Biochemist: The target is xanthine phosphoribosyltransferase from Mollicutes: MEALKKKILEEGKVFPGEILKVDSFINHQIDVCLLDKIGEHFASKFSGVTKIVTIETSGIAFAVGASYHLGKVPVVFAKKETSAITKDDNYYAPSYSYTKKKEYQTFISKKYLSKNDRILIIDDFLATGNAVIALAEIIKQSGAEIVGVGIVIEKSFQSGRERILKQGLKLESCVRIKSLSDGISFE

The starting nanobody, numbered sequentially along its chain, is: QVQLQESGGGSVQAGGSLKLSCAASGRLDDEYTLGWFRQAPGQDREFVATINYRGGTKYADSVKGRFTISRDNAKNTGYLQMNSLKPEDTAVYYCAAIVTEDGPGGDYETYWGQGTQVTVSS

Structural biologist: Every structure and binding effect we discuss is computed, and none is measured.

Biochemist: The first round swaps glycine 105 to leucine in CDR3, where the backbone hydrogen-bonds to the target's Asn27. What happens?

Structural biologist: That is predicted to be deleterious. Leucine reaches the target's Leu20 and Phe125, but the hydrogen bond goes, suggesting that this turn needs glycine's small size or flexibility. The starting design remains our template, the best so far.

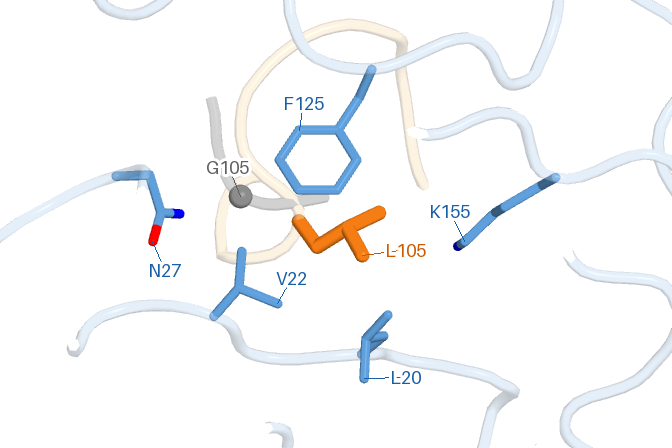
Glycine 105 to leucine near the target's Leu20, Asn27 and Phe125, with the old side chain gray, the new one orange and target residues blue. Only one of the repeated predictions is pictured each time, with dashes for its possible hydrogen bonds; the description keeps to bonds found in a majority of the models.

Biochemist: What about threonine 33 to tyrosine? This CDR1 residue rests against the target's Gly17.

Structural biologist: The swap is predicted to be deleterious. Tyrosine adds a hydrogen bond to the target's Glu18, but the binder's Asn52 stops packing against that glutamate. The ring may crowd its neighbours.

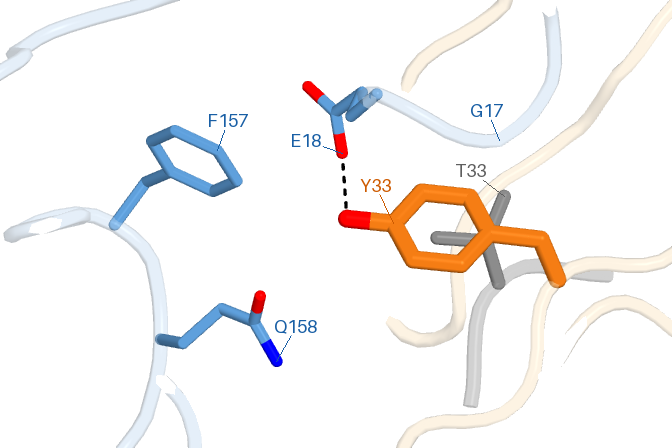
Threonine 33 to tyrosine beside the target's Gly17 and Glu18.

Biochemist: In CDR3, Tyr108 lies against the target's Ile19. How does tyrosine 108 to leucine fare?

Structural biologist: It is predicted to be strongly deleterious, and the nanobody can no longer be placed reliably. Hydrophobicity alone seems insufficient; a broad ring may both cover Ile19 and support the loop.

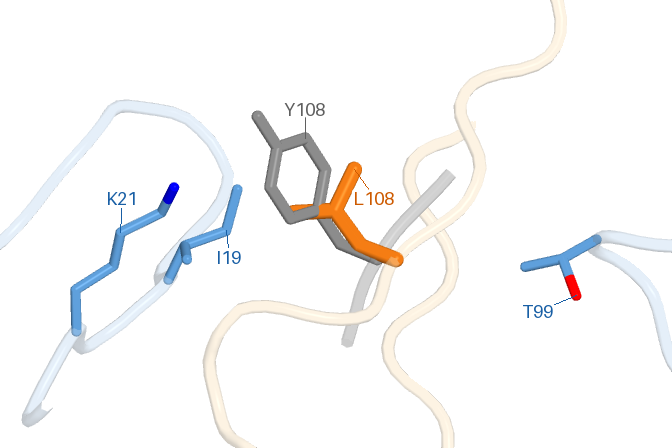
Tyrosine 108 to leucine near the target's Ile19, Lys21 and Thr99.

Biochemist: Next come glycine 56 to glutamine and glutamate 101 to phenylalanine. Gly56 in CDR2 grazes the target's Ser181, while Glu101 in CDR3 hydrogen-bonds to its Ser97, Thr99 and Tyr98 backbone.

Structural biologist: Together they are predicted to be neutral, so the template stays. Gln56 remains peripheral. Phe101 gives up the hydrogen bonds but lies against the target's Tyr98 and Thr99, so nonpolar contact may compensate.

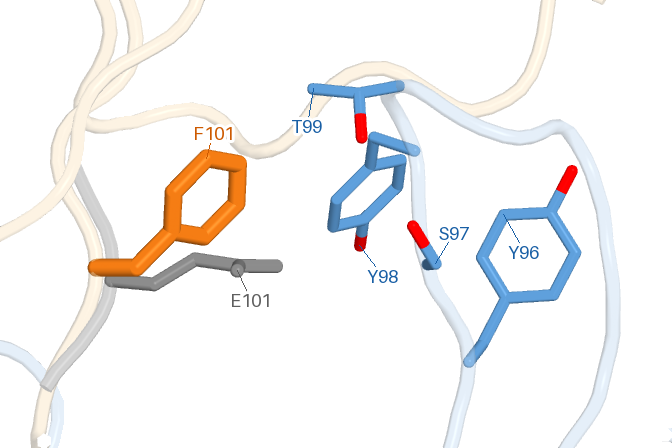
Glutamate 101 to phenylalanine beside the target's Ser97, Tyr98 and Thr99.

Biochemist: And threonine 57 to serine, at a CDR2 position that only brushes the target's Ser181?

Structural biologist: Neutral is the prediction, and it isn't kept. Serine is just as distant, so the missing methyl group probably contributes little.

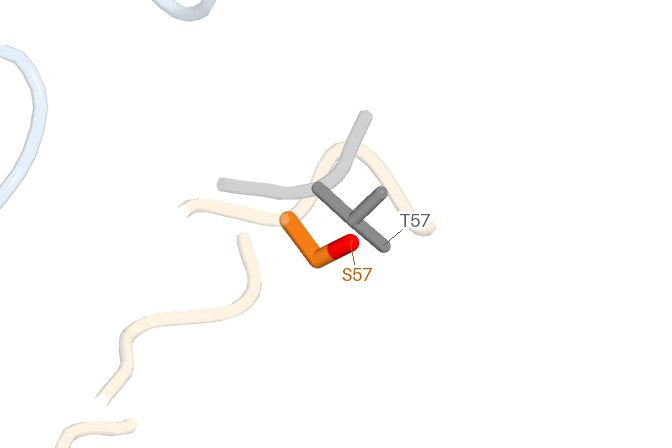
Threonine 57 to serine, with no target residue close enough to draw.

Biochemist: Ile98 in CDR3 contacts the target's Gly17 and Ile19. What does isoleucine 98 to threonine do?

Structural biologist: It is predicted to be neutral, leaving the template unchanged. Threonine keeps both contacts, perhaps because it shares isoleucine's branched shape.

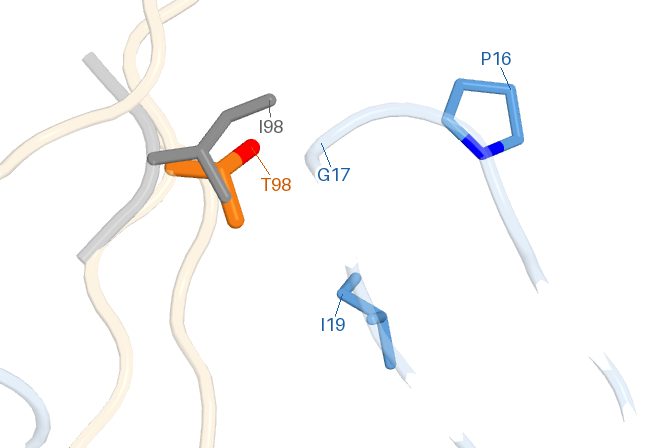
Isoleucine 98 to threonine by the target's Pro16, Gly17 and Ile19.

Biochemist: Now take isoleucine 98 to glutamine, at that same patch, with leucine 28 to tyrosine in CDR1. Leu28 hardly reaches the target's Tyr98.

Structural biologist: The pair is predicted to be severely deleterious, and no dependable binding arrangement emerges. A long polar glutamine may suit the patch poorly, but Tyr28 could equally be responsible.

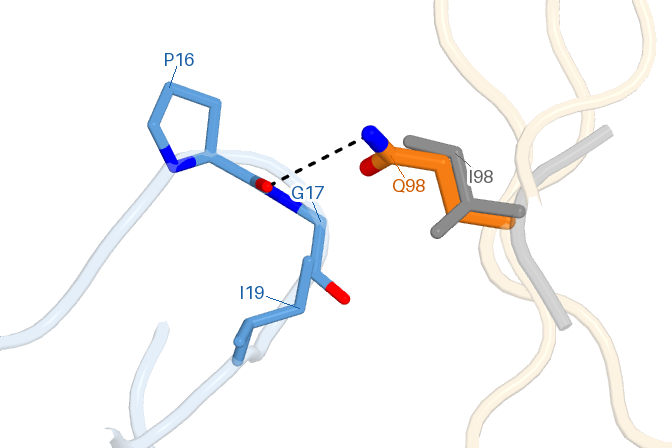
Isoleucine 98 to glutamine near the target's Pro16, Gly17 and Ile19.

Biochemist: How about asparagine 52 to lysine with tyrosine 108 to histidine? Asn52 in CDR2 hydrogen-bonds to the target's Glu18, and Tyr108 covers its Ile19.

Structural biologist: This round is predicted to be strongly deleterious too, with the docking left uncertain. Lysine may be too long despite its complementary charge, or histidine too small and polar. The two effects can't be separated.

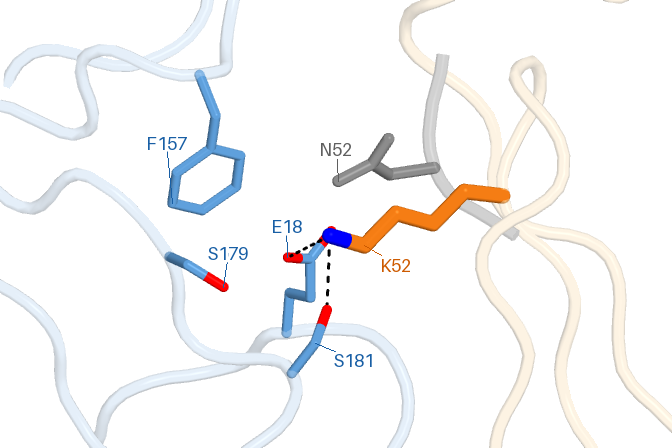
Asparagine 52 to lysine near the target's Glu18, Phe157 and Ser181.

Biochemist: Pro104 in CDR3 sits loosely by the target's Asn27, Ser58 and Asp124. What comes of proline 104 to asparagine?

Structural biologist: That swap is predicted to be beneficial, and it enters the template. The new backbone hydrogen-bonds to all those residues, while the side chain bonds to the target's Ser58 and the backbone of Thr57 and Ser58. Proline has neither a backbone NH nor a polar side chain, so asparagine probably satisfies this pocket better, even though the binder's Glu101 loses some hydrogen bonds.

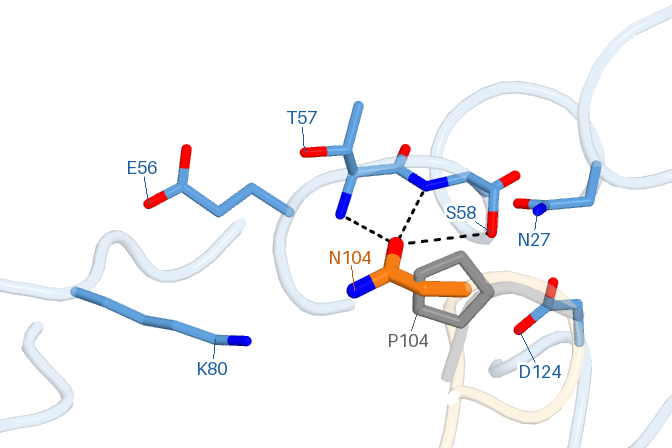
Proline 104 to asparagine among the target's Asn27, Thr57, Ser58 and Asp124.

Biochemist: Then there is aspartate 29 to proline in CDR1. Asp29 leans on the target's Tyr98 and bonds to it through the binder's backbone.

Structural biologist: The change is predicted to be beneficial and is carried forward. Proline loses the hydrogen bond but stays against Tyr98. Its nonpolar ring likely suits an aromatic neighbour, and it may stiffen the loop.

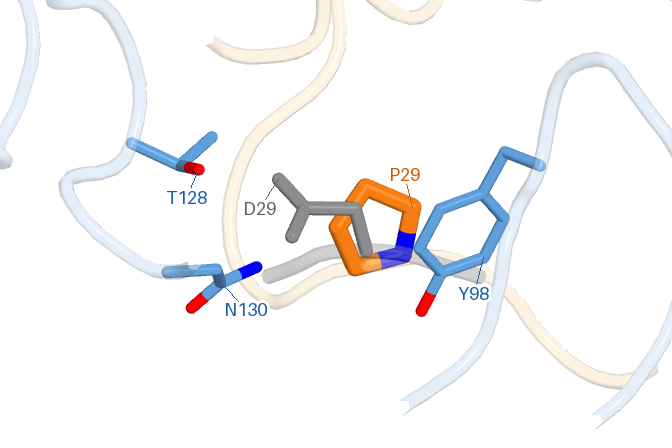
Aspartate 29 to proline beside the target's Tyr98.

Biochemist: Asp102 in CDR3 hydrogen-bonds to the target's backbone from Ala127 through Ala131, and to the Thr128 side chain. What about aspartate 102 to glutamate?

Structural biologist: It is predicted to be deleterious, so Asp102 stays. Glutamate keeps the backbone bonds from Ala127 to Gly129 but loses the rest, and the binder's neighbouring Gly103 and Asn104 also shed bonds. The target loop seems to cradle a carboxylate at a set depth, which an extra methylene disturbs.

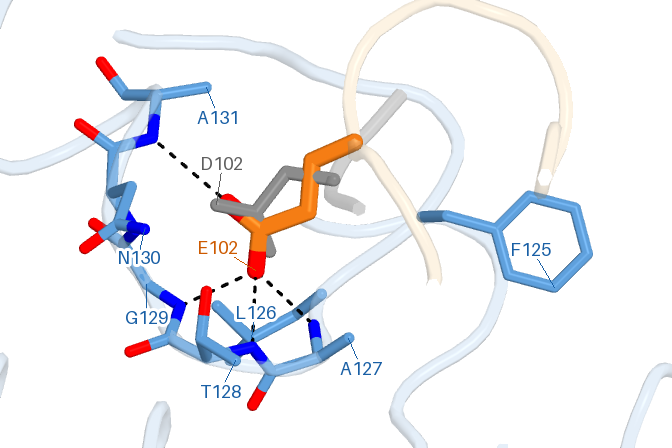
Aspartate 102 to glutamate at the target loop from Phe125 to Ala131.

Biochemist: Next are glutamate 31 to aspartate and aspartate 107 to proline. Glu31 in CDR1 hydrogen-bonds to the target's Gln158 and Ser159, and Asp107 in CDR3 to its Thr99.

Structural biologist: The combination is predicted to be beneficial, and both swaps join the template. Asp31 keeps those bonds and nestles against the target's Thr128, Gln158 and Ser159, while the binder's Asn52 and Tyr53 gain contacts nearby. Pro107 largely lets go of Thr99. The shorter acid may draw the surfaces together, or proline may brace CDR3; neither earns the credit alone.

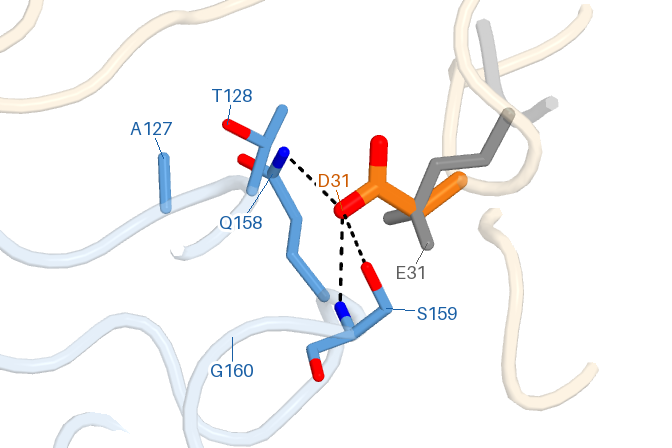
Glutamate 31 to aspartate by the target's Thr128, Gln158 and Ser159.

Biochemist: With Pro29 resting on the target's Tyr98, what does the reversal, proline 29 to aspartate, do?

Structural biologist: Going back is predicted to be deleterious. Aspartate now scarcely meets Tyr98, and the binder's Asp31 loses contact with the target's Thr128. That supports a role for proline in positioning CDR1, and it stays.

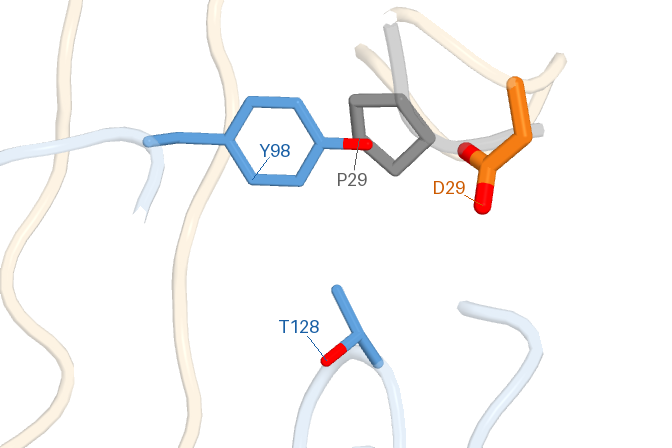
Proline 29 to aspartate near the target's Tyr98 and Thr128.

Biochemist: Consider threonine 100 to serine in CDR3. Thr100 touches the target's Ala127, hydrogen-bonds to its Lys155, and uses its own backbone to bond to Gln158.

Structural biologist: The effect is predicted to be neutral, and threonine remains. Serine preserves the hydrogen bonds but drops the Ala127 contact, so the hydroxyl probably matters more than the methyl.

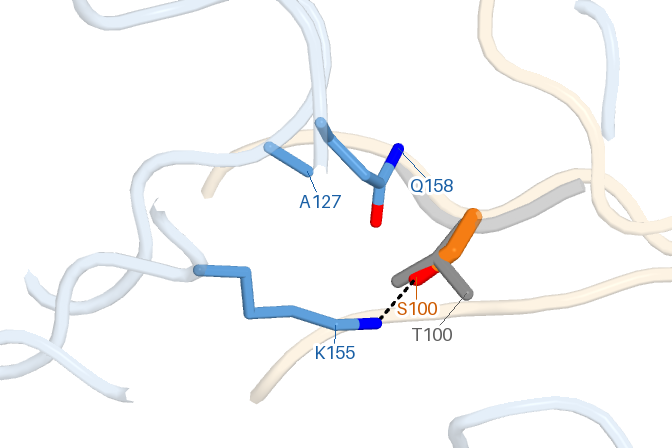
Threonine 100 to serine among the target's Ala127, Lys155 and Gln158.

Biochemist: What of glycine 103 to tyrosine with asparagine 104 to histidine? Gly103 bonds backbone to backbone with the target's Phe125, and Asn104 holds its Asn27, Thr57, Ser58 and Asp124.

Structural biologist: These are predicted to be highly deleterious together. Both new residues make only glancing contact, and the binder's Gly105 loses its backbone bond to the target's Asp124. The pocket likely lacks room for the added bulk, though either ring could be the cause.

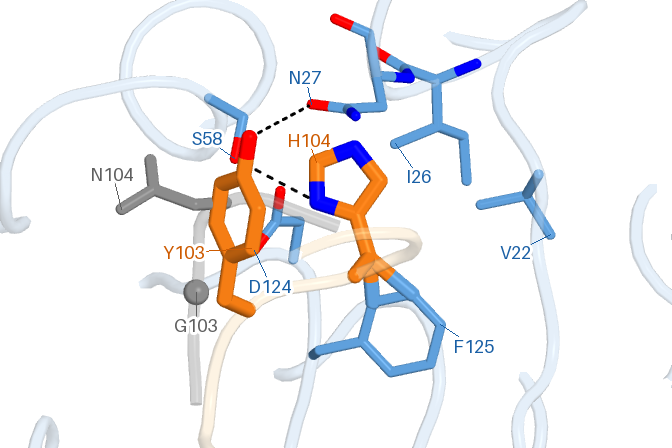
Glycine 103 to tyrosine and asparagine 104 to histidine near the target's Asn27, Ser58, Asp124 and Phe125, with the old binder laid onto the new pose.

Biochemist: Now aspartate 31 to glutamate comes with asparagine 104 to glycine. Asp31 sits against the target's Thr128, Gln158 and Ser159, and Asn104 bonds within the pocket around its Ser58.

Structural biologist: The pair is predicted to be deleterious, so the template holds. Glu31 keeps its hydrogen bonds but loses the snug fit, and the binder's Asn52 and Tyr53 lose their added contacts. Gly104 retains only backbone bonds to the target's Ser58 and Asp124. Either loss could explain it.

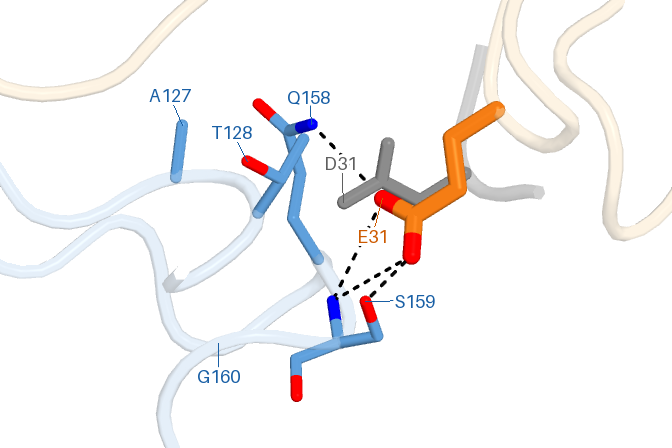
Aspartate 31 to glutamate by the target's Thr128, Gln158 and Ser159.

Biochemist: Tyr108 still covers the target's Ile19. How does tyrosine 108 to phenylalanine compare?

Structural biologist: That one is predicted to be neutral and isn't adopted. Phenylalanine keeps the contact, so the hydroxyl appears dispensable. Set beside the leucine result, this points to the aromatic ring as the useful feature.

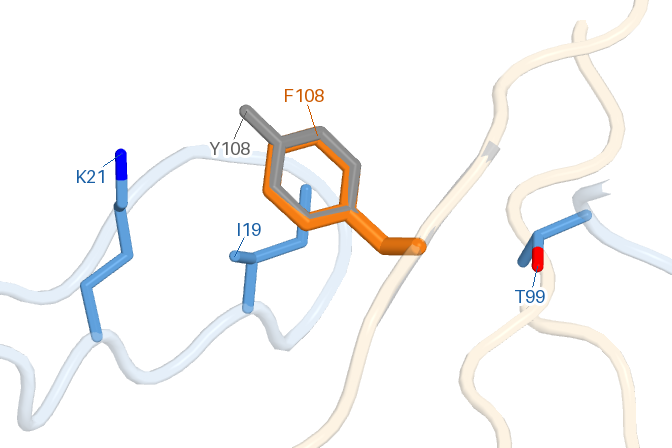
Tyrosine 108 to phenylalanine near the target's Ile19, Lys21 and Thr99.

Biochemist: And glycine 56 to serine with threonine 100 to serine? Gly56 skims the target's Ser181, while Thr100 engages its Ala127, Lys155 and Gln158.

Structural biologist: Jointly they are predicted to be neutral, and neither is kept. Ser100 behaves as before. Ser56 adds a hydrogen bond to Ser181, but a bond at the rim, competing with water, may be worth little.

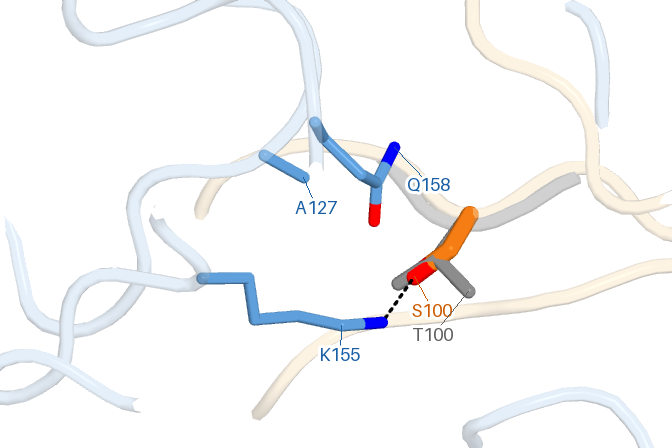
Threonine 100 to serine near the target's Ala127, Lys155 and Gln158.

Biochemist: Which design comes out best overall?

Structural biologist: The template carrying Pro29, Asp31, Asn104 and Pro107. It is predicted to be a large improvement on the start, although the modelled interface is only moderately confident. Its sequence is: QVQLQESGGGSVQAGGSLKLSCAASGRLPDDYTLGWFRQAPGQDREFVATINYRGGTKYADSVKGRFTISRDNAKNTGYLQMNSLKPEDTAVYYCAAIVTEDGNGGPYETYWGQGTQVTVSS

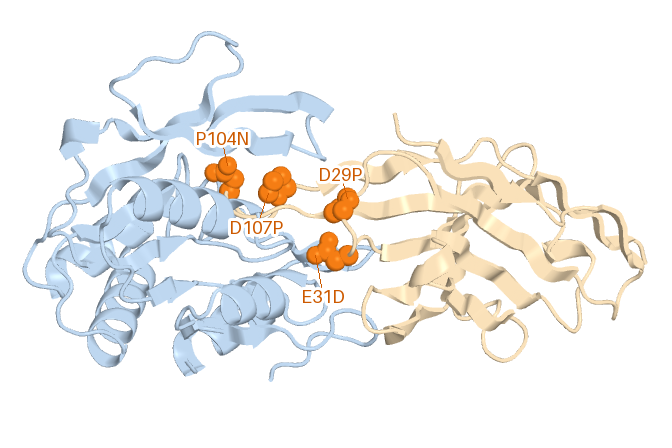
The final complex, with the target pale blue, the binder pale orange and side chains that differ from the start shown as orange spheres.

Biochemist: So what does this target want from a binder?

Structural biologist: The predictions favor a compact, polar CDR3 tip. The binder's Asp102 supplies a short acid for the target backbone from Ala127 to Ala131, and Asn104 a small amide for the pocket around Ser58. The flanking Gly103 and Gly105 bond through their backbones to the target's Phe125 and Asp124.

Around that tip, they favor a tyrosine or phenylalanine at binder position 108 over the target's Ile19, a compact branched residue at 98, and a small hydroxyl at 100 for the target's Lys155. In CDR1 they favor Pro29 against the target's Tyr98, and Asp31 by its Gln158 and Ser159, though Asp31's support comes only alongside Pro107. Binder positions 56 and 57 look tolerant but offer little.

The things to avoid are bulk at binder positions 33 and 103 to 105, a longer acid at 102, and losing the aromatic ring at 108. An extra hydrogen bond is not enough in itself; the predictions favor side chains that fit without disturbing their neighbours.